Side-chain variants of a minibinder against a bacterial thioesterase domain-containing protein

The target is a bacterial thioesterase domain-containing protein.

Target sequence: MKLDEILTAAARAPLNNGALQQLNEATAGLDAALGIRYLHVAHGRVRTALHVASHHLQPAGLVNGGVYCALAESTASLAGMVAAGGPVVGINNDTDFISAVKAGVIEAEATPIQLGRRTQLWQVEMHHRDKLVARTTLRTMPVN

Starting binder sequence: GPEHLLDIGVYAYSVALENPDDPRKQREHRALMDMVSELFDLPESSEEFQALLAELIRRGRETFPSPDLEALIAAVLAR

None of these binders has been made or assayed, so all structures and binding effects are predictions.

The first variant puts leucine in place of Asp7 and histidine in place of Phe40 in the starting binder. Asp7 forms a salt bridge with target Arg37, and Phe40 rests against target His51 and Val105. Predicted affinity decreases sharply, and the starting binder remains the working design. No reliable binding mode emerges, perhaps because a charge pair is lost while a hydrophobic contact becomes more polar.

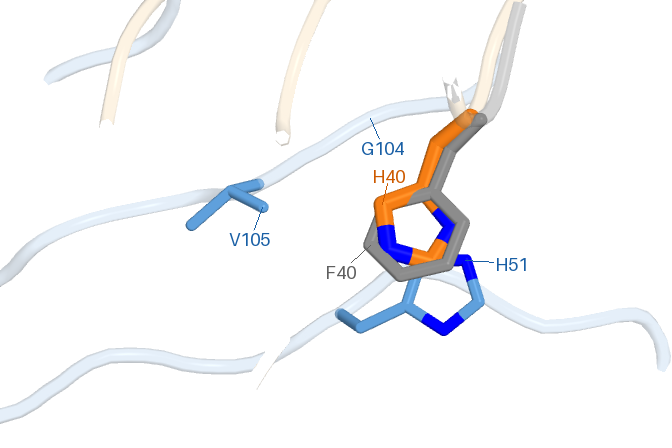
Histidine (orange) in place of Phe40 (gray), overlaid on the earlier pose, with target His51, Gly104 and Val105 (blue). In every panel, a dashed line is a polar contact in that particular model; the text goes by what most predictions agree on, which may be fewer bonds.

Leucine in place of Tyr13 comes with proline in place of Leu17. The tyrosine touches target Leu39 and hydrogen-bonds to target Glu107, while Leu17 lies against target His40. The predicted effect is negative, and the binder's placement is uncertain. Proline, which lacks a backbone amide hydrogen, may disturb the first helix.

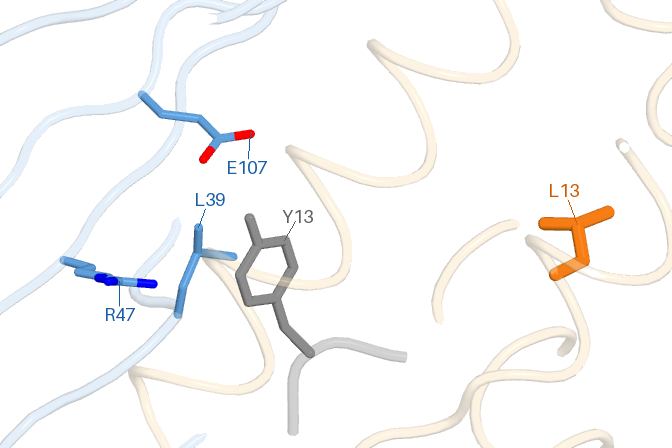
Leucine in place of Tyr13, overlaid on the earlier pose, with target Leu39, Arg47 and Glu107.

The next variant has glutamate in place of Asp7, the partner of target Arg37, and histidine in place of Ser14, which hydrogen-bonds to target Asn17. It is predicted to be deleterious and yields no dependable complex. Glutamate keeps the charge, so its extra length or the bulk of histidine may be responsible.

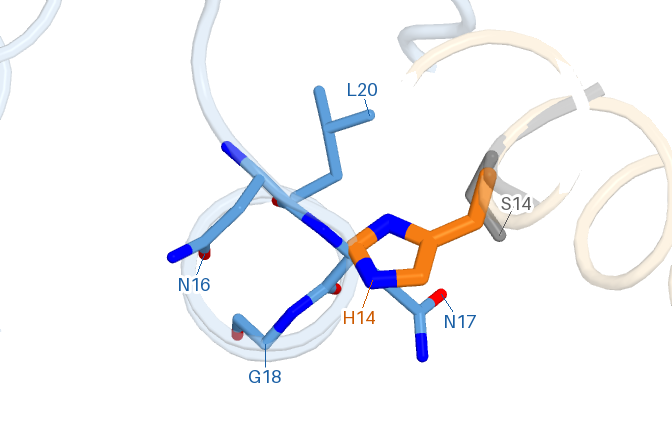
Histidine in place of Ser14, overlaid on the earlier pose, with target Asn16, Asn17 and Gly18.

Isoleucine in place of Val10, which contacts target Arg37 and Leu39, is paired with proline in place of Leu17, beside target His40. The predicted effect is strongly negative, with no trustworthy docking. Helix distortion is again plausible, and the larger isoleucine could add crowding.

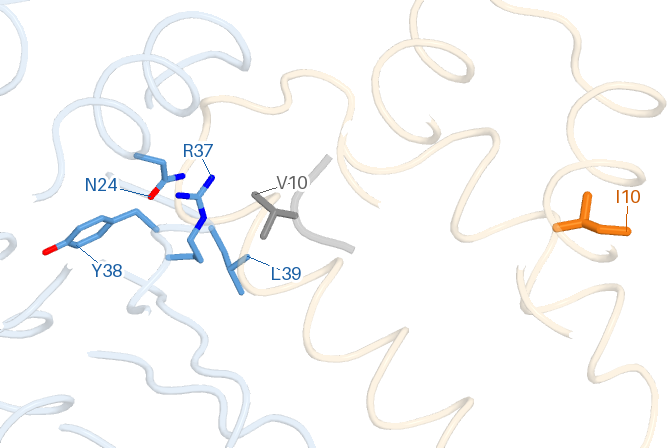
Isoleucine in place of Val10, overlaid on the earlier pose, with target Arg37, Tyr38 and Leu39.

Glutamine in place of Ser14 and aspartate in place of Ser37 alter residues that hydrogen-bond to target Asn17 and the backbone of target Val105, respectively. Predicted affinity decreases. The new contacts are unresolved, but these close polar sites may suit a small hydroxyl better than a longer or charged group.

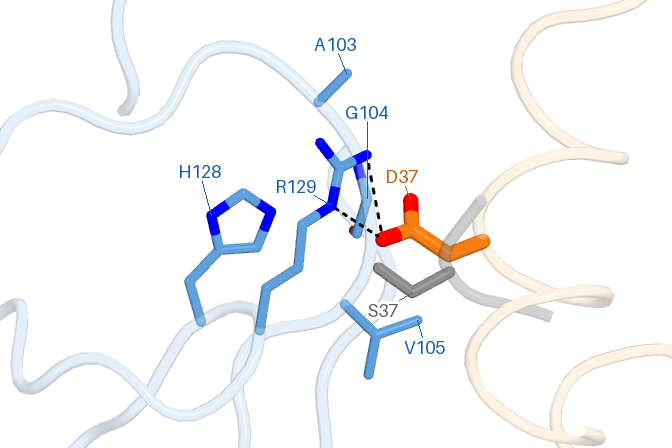
Aspartate in place of Ser37, with target Gly104, Val105 and His128.

Tyrosine in place of Phe40 accompanies arginine in place of Asp68. The phenylalanine meets target His51 and Val105, and the aspartate only grazes target Gln21. The pair is predicted to be beneficial, and both swaps enter the working design. Tyr40 keeps the ring's contacts and adds target Gly104, Arg68 settles against target Gln21, and binder Asp41 now reaches target Ala103. Both larger side chains probably cover more surface, although their contributions cannot be separated.

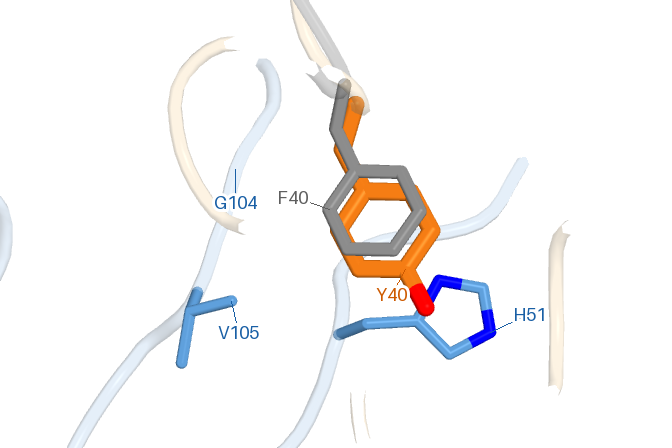
Tyrosine in place of Phe40, with target His51, Gly104 and Val105.

Asparagine in place of Asp7 is combined with serine in place of Met33. Asp7 pairs with target Arg37, while Met33 brushes target Leu39, Val105 and Glu107. Predicted affinity decreases greatly, and the binder cannot be placed with confidence. A neutral amide cannot sustain the salt bridge, and serine may leave a gap in the binder's own packing.

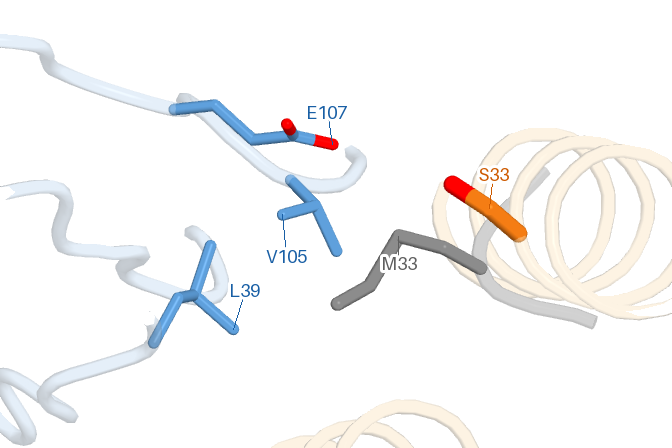
Serine in place of Met33, overlaid on the earlier pose, with target Leu39, Val105 and Glu107.

Another variant carries aspartate in place of Leu6 and histidine in place of Leu17. Leu6 nestles among target Arg37, Ala49, Leu50, His51 and Val105, and Leu17 touches target His40. The variant is predicted to be highly deleterious. Its geometry is unreliable, but burying a carboxylate in the leucine's site is a likely cost.

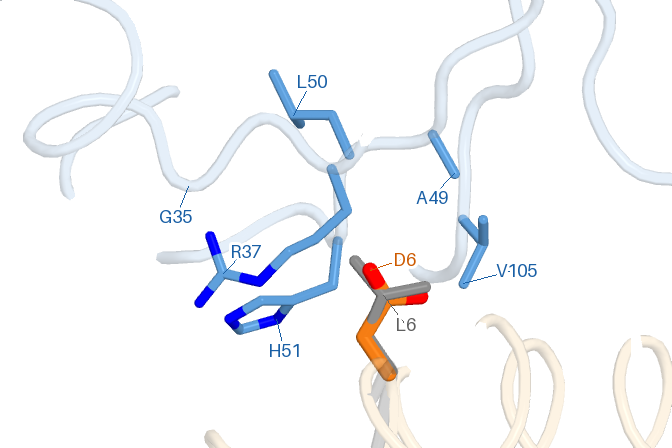
Aspartate in place of Leu6, overlaid on the earlier pose, with target Arg37, Ala49, His51 and Val105.

Aspartate in place of Glu18 comes with alanine in place of Tyr40. Glu18 lies along target Asn16 and Asn17, hydrogen-bonding to the latter's backbone, and Tyr40 covers target His51, Gly104 and Val105. A large negative effect is predicted, without a well-defined complex. Both replacements may be too short to reach these partners.

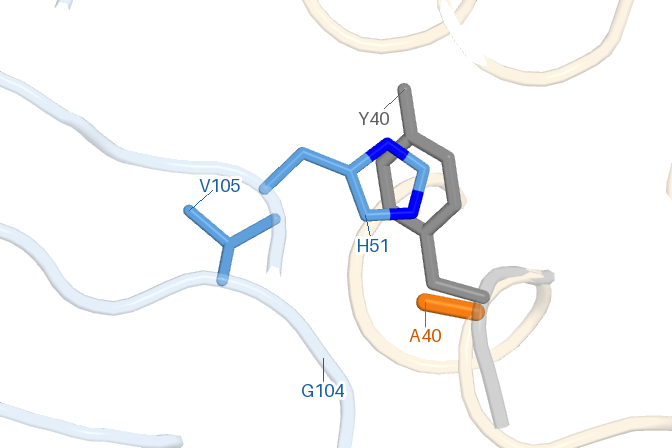
Alanine in place of Tyr40, with target His51, Gly104 and Val105.

The binder's second helix receives methionine in place of Arg30, which forms a salt bridge with target Glu107, and lysine in place of Met33, which skims target Leu39, Val105 and Glu107. Predicted affinity decreases steeply, and no clear binding mode remains. Moving the positive charge may both break the bridge and leave lysine among nonpolar neighbours.

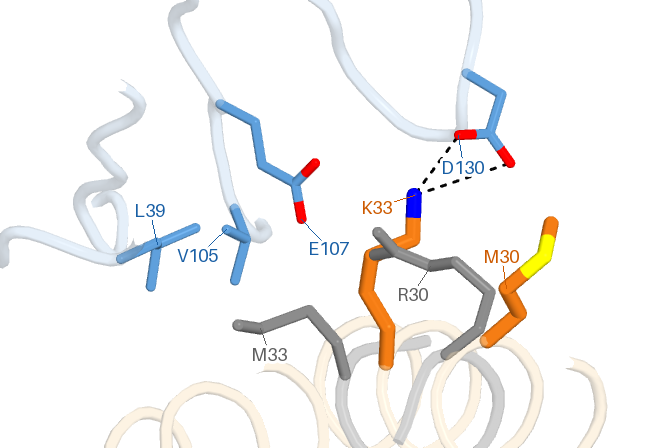
Methionine in place of Arg30 and lysine in place of Met33, with target Leu39, Val105, Glu107 and Asp130.

Glutamine in place of Tyr13 is paired with asparagine in place of Glu18. In the working design, Tyr13 touches target Leu39 and hydrogen-bonds to target Arg47, while Glu18 engages target Asn16 and Asn17. The swaps are predicted to be strongly deleterious, leaving the interface undefined. Asparagine may be a poor substitute for the longer, charged glutamate, though the glutamine could also contribute.

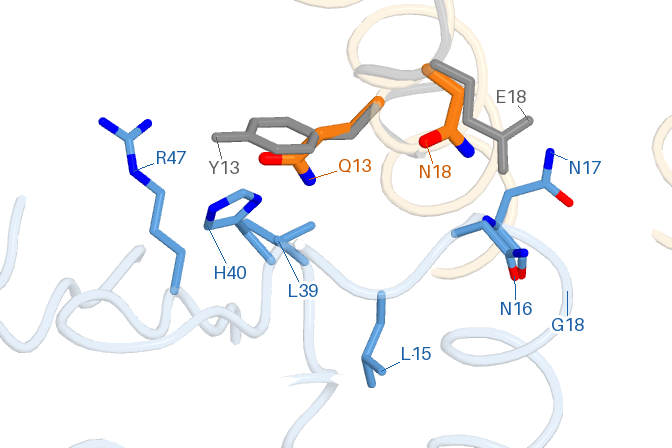
Glutamine in place of Tyr13 and asparagine in place of Glu18, overlaid on the earlier pose, with target Asn16, Asn17, Leu39 and Arg47.

Phenylalanine in place of Val15, which lightly touches target Asn17, accompanies lysine in place of Arg68, which contacts target Gln21. The predicted effect is negative. The Phe15 backbone hydrogen-bonds to target Asn17 and Lys68 still meets target Gln21, but binder Leu6 and Asp41 lose touch with target Ala49 and Ala103, respectively. These distant losses suggest a small shift in how the binder sits.

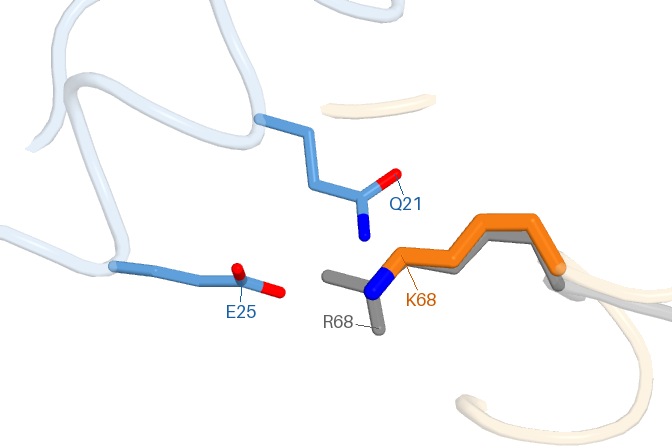
Lysine in place of Arg68, with target Gln21 and Glu25.

Glutamate in place of Leu17 and arginine in place of Glu18 change neighbours that contact, respectively, target His40 and target Asn16 and Asn17. Predicted affinity decreases. Glu17 gains a hydrogen bond to target His40 and a salt bridge with target Arg45. Arg18 stays against both asparagines, but its hydrogen bond goes to the backbone of target Leu15, and binder Ser14 loses its packing against target Asn17. The disturbance around that asparagine may outweigh the gains.

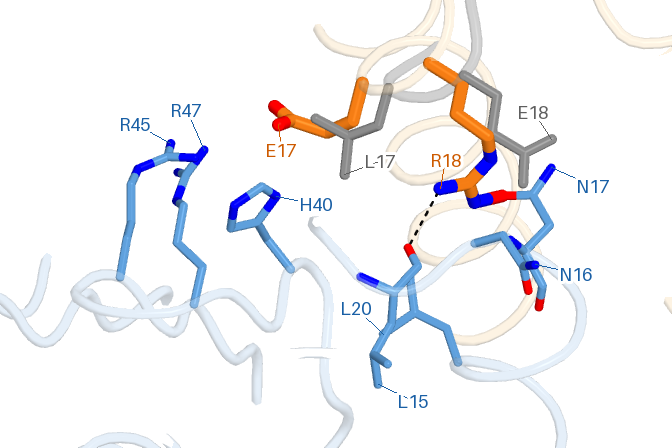
Glutamate in place of Leu17 and arginine in place of Glu18, with target Leu15, Asn17, His40 and Arg45.

Tyrosine in place of Leu6 is combined with serine in place of Asp41. Leu6 occupies the site around target Ala49 and Val105, and Asp41 touches target Ala103 and pairs with target Arg129. The predicted effect is markedly negative, and the docking is uncertain. The ring may be too large for the leucine's site, and serine gives up a salt bridge.

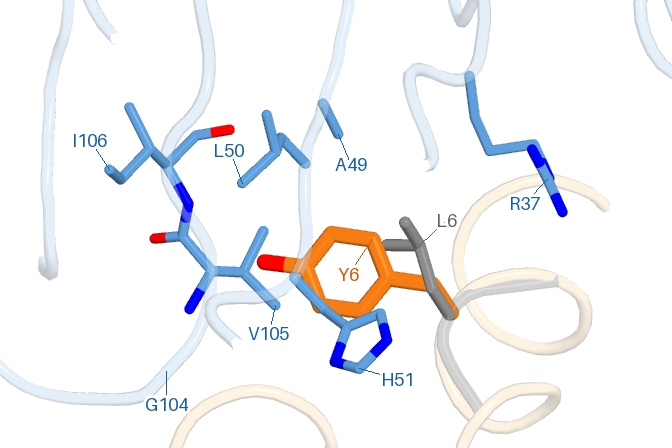
Tyrosine in place of Leu6, overlaid on the earlier pose, with target Arg37, Ala49, His51 and Val105.

Proline in place of Leu17, beside target His40, comes with leucine in place of Asp41, beside target Ala103 and Arg129. This combination is predicted to be severely deleterious. Like the other proline variants it has no reliable placement, consistent with a distorted helix, here compounded by the loss of an acid.

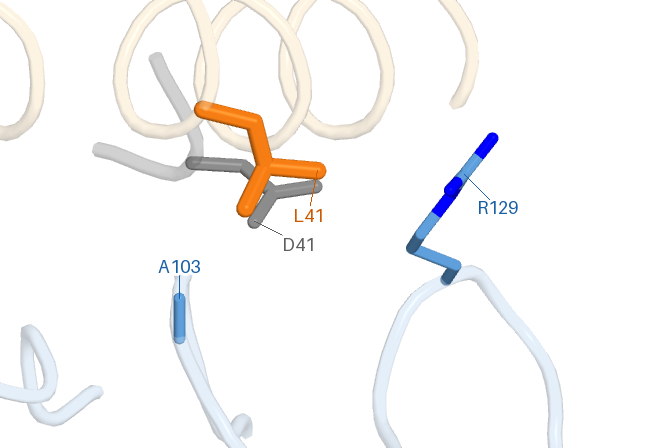
Leucine in place of Asp41, with target Ala103 and Arg129.

The next variant has aspartate in place of Tyr13, which contacts target Leu39 and Arg47, and glutamine in place of Glu38, which grazes target Arg129. Predicted affinity increases, and the working design takes both swaps. Asp13 keeps the contact with target Leu39 and forms a salt bridge with target Arg47, while binder Arg30 gains one with target Asp130. Gln38 remains peripheral, so the new charge pairs are the likelier explanation, although neither swap is isolated.

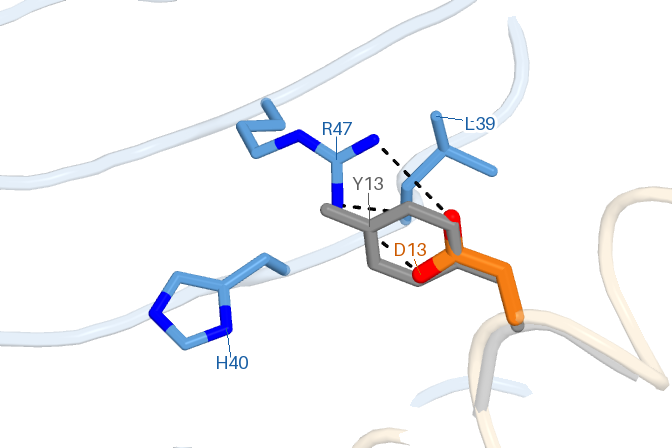
Aspartate in place of Tyr13, with target Leu39, His40 and Arg47.

Valine in place of Glu3, which brushes target His51, accompanies glutamate in place of Arg68, which lies against target Gln21. Predicted affinity decreases sharply. Neither new residue keeps a consistent target contact, but such modest losses do not explain the size of the effect.

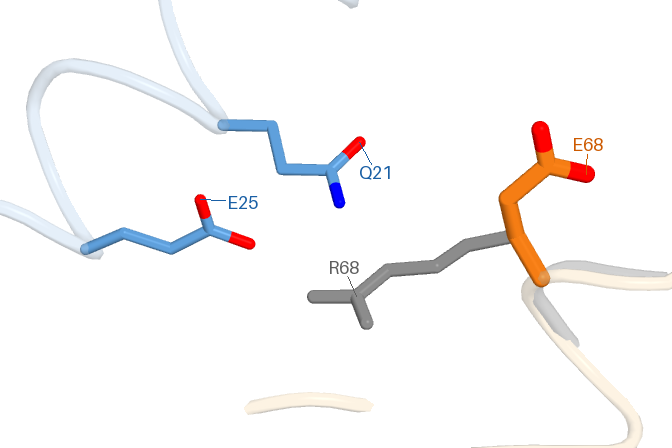
Glutamate in place of Arg68, with target Gln21 and Glu25.

Glutamate in place of Leu17 is paired with glutamate in place of Asp41. Leu17 rests on target His40, and Asp41 now pairs with target Lys102 while touching target Ala103. The predicted effect is positive, and both swaps are carried forward. Glu17 lies against target His40, hydrogen-bonds to it and forms salt bridges with target Arg45 and Arg47. Glu41 contacts target Ala103 and Gly104, hydrogen-bonds to target His128 and pairs with target Arg129, although binder Leu6 loses target His51. Long acidic side chains appear to suit both basic patches. The earlier setback with Glu17 may therefore reflect its partner Arg18, though the surrounding design has also changed.

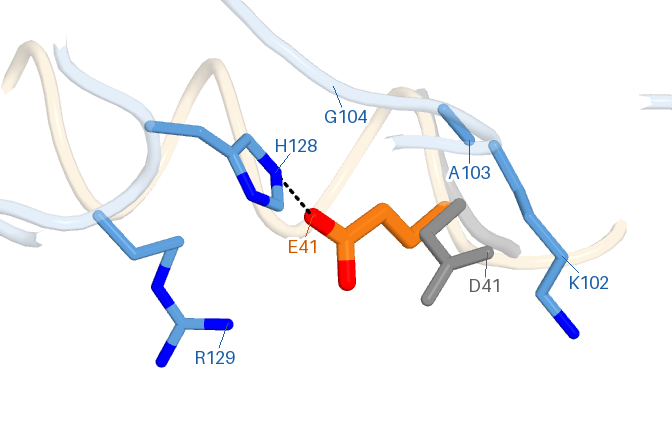
Glutamate in place of Asp41, with target Lys102, Ala103, Gly104, His128 and Arg129.

Glycine in place of Tyr11, which leans on target Asn17, comes with lysine in place of Glu18, which contacts target Asn16 and Asn17. The variant is predicted to be highly deleterious and gives no credible complex. Glycine removes the ring and may loosen the helix, and the lysine side chain cannot accept a backbone hydrogen bond as glutamate can.

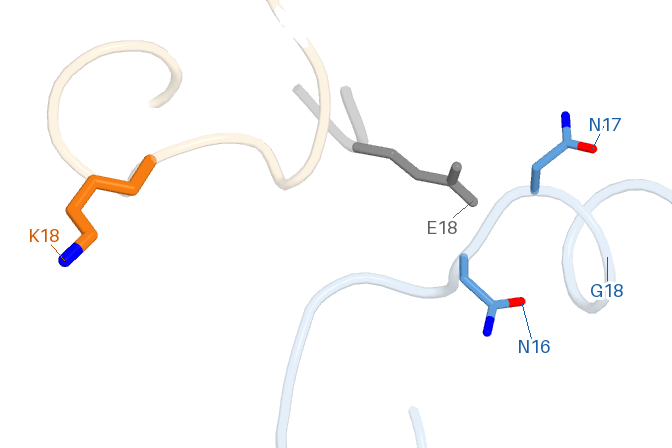
Lysine in place of Glu18, overlaid on the earlier pose, with target Asn16, Asn17 and Gly18.

The best design overall carries Asp13, Glu17, Gln38, Tyr40, Glu41 and Arg68. Its interface is modelled with confidence, and its predicted binding is far better than that of the starting binder.

Final binder sequence: GPEHLLDIGVYADSVAEENPDDPRKQREHRALMDMVSQLYELPESSEEFQALLAELIRRGRETFPSPRLEALIAAVLAR

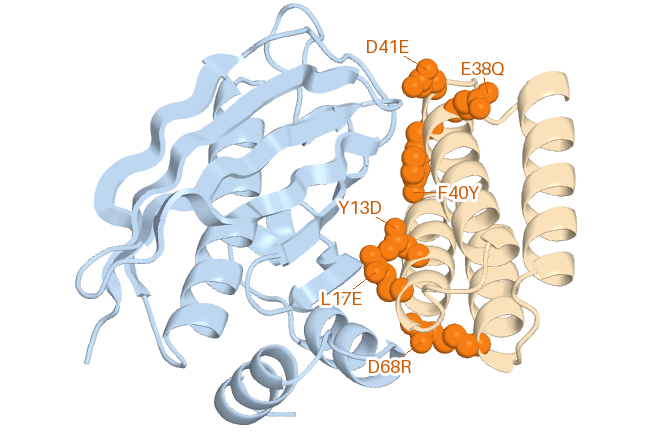
The final complex, with the target in pale blue, the binder in pale orange and side chains that differ from the start as orange spheres.

The predictions favor a binder that surrounds a compact hydrophobic contact with matched charges, although paired swaps make each single-position preference an inference. Aliphatic Leu6 and Val10 cover the target's strands around Arg37, Leu39, Ala49 and Val105, and an aromatic ring at binder position 40, tyrosine in the best design, covers target His51, Gly104 and Val105. Acids face the target's arginines: Asp7 meets Arg37, Asp13 meets Arg47, Glu17 meets Arg45 and Arg47, and Glu41 meets Arg129. Binder Arg30 supplies the opposite charge for target Glu107 and Asp130. Binder Tyr11, Ser14 and Glu18 gather around target Asn17, the small hydroxyl of Ser37 reaches the backbone of target Val105, and Arg68 rests on target Gln21.

The predictions disfavor proline or glycine within the first helix, a charge or bulky ring at position 6, larger replacements for the two serines, and polar residues at position 33. Variants that remove the charge at positions 7, 30 or 41, reverse it at 68, or replace Glu18 are also all expected to bind less well.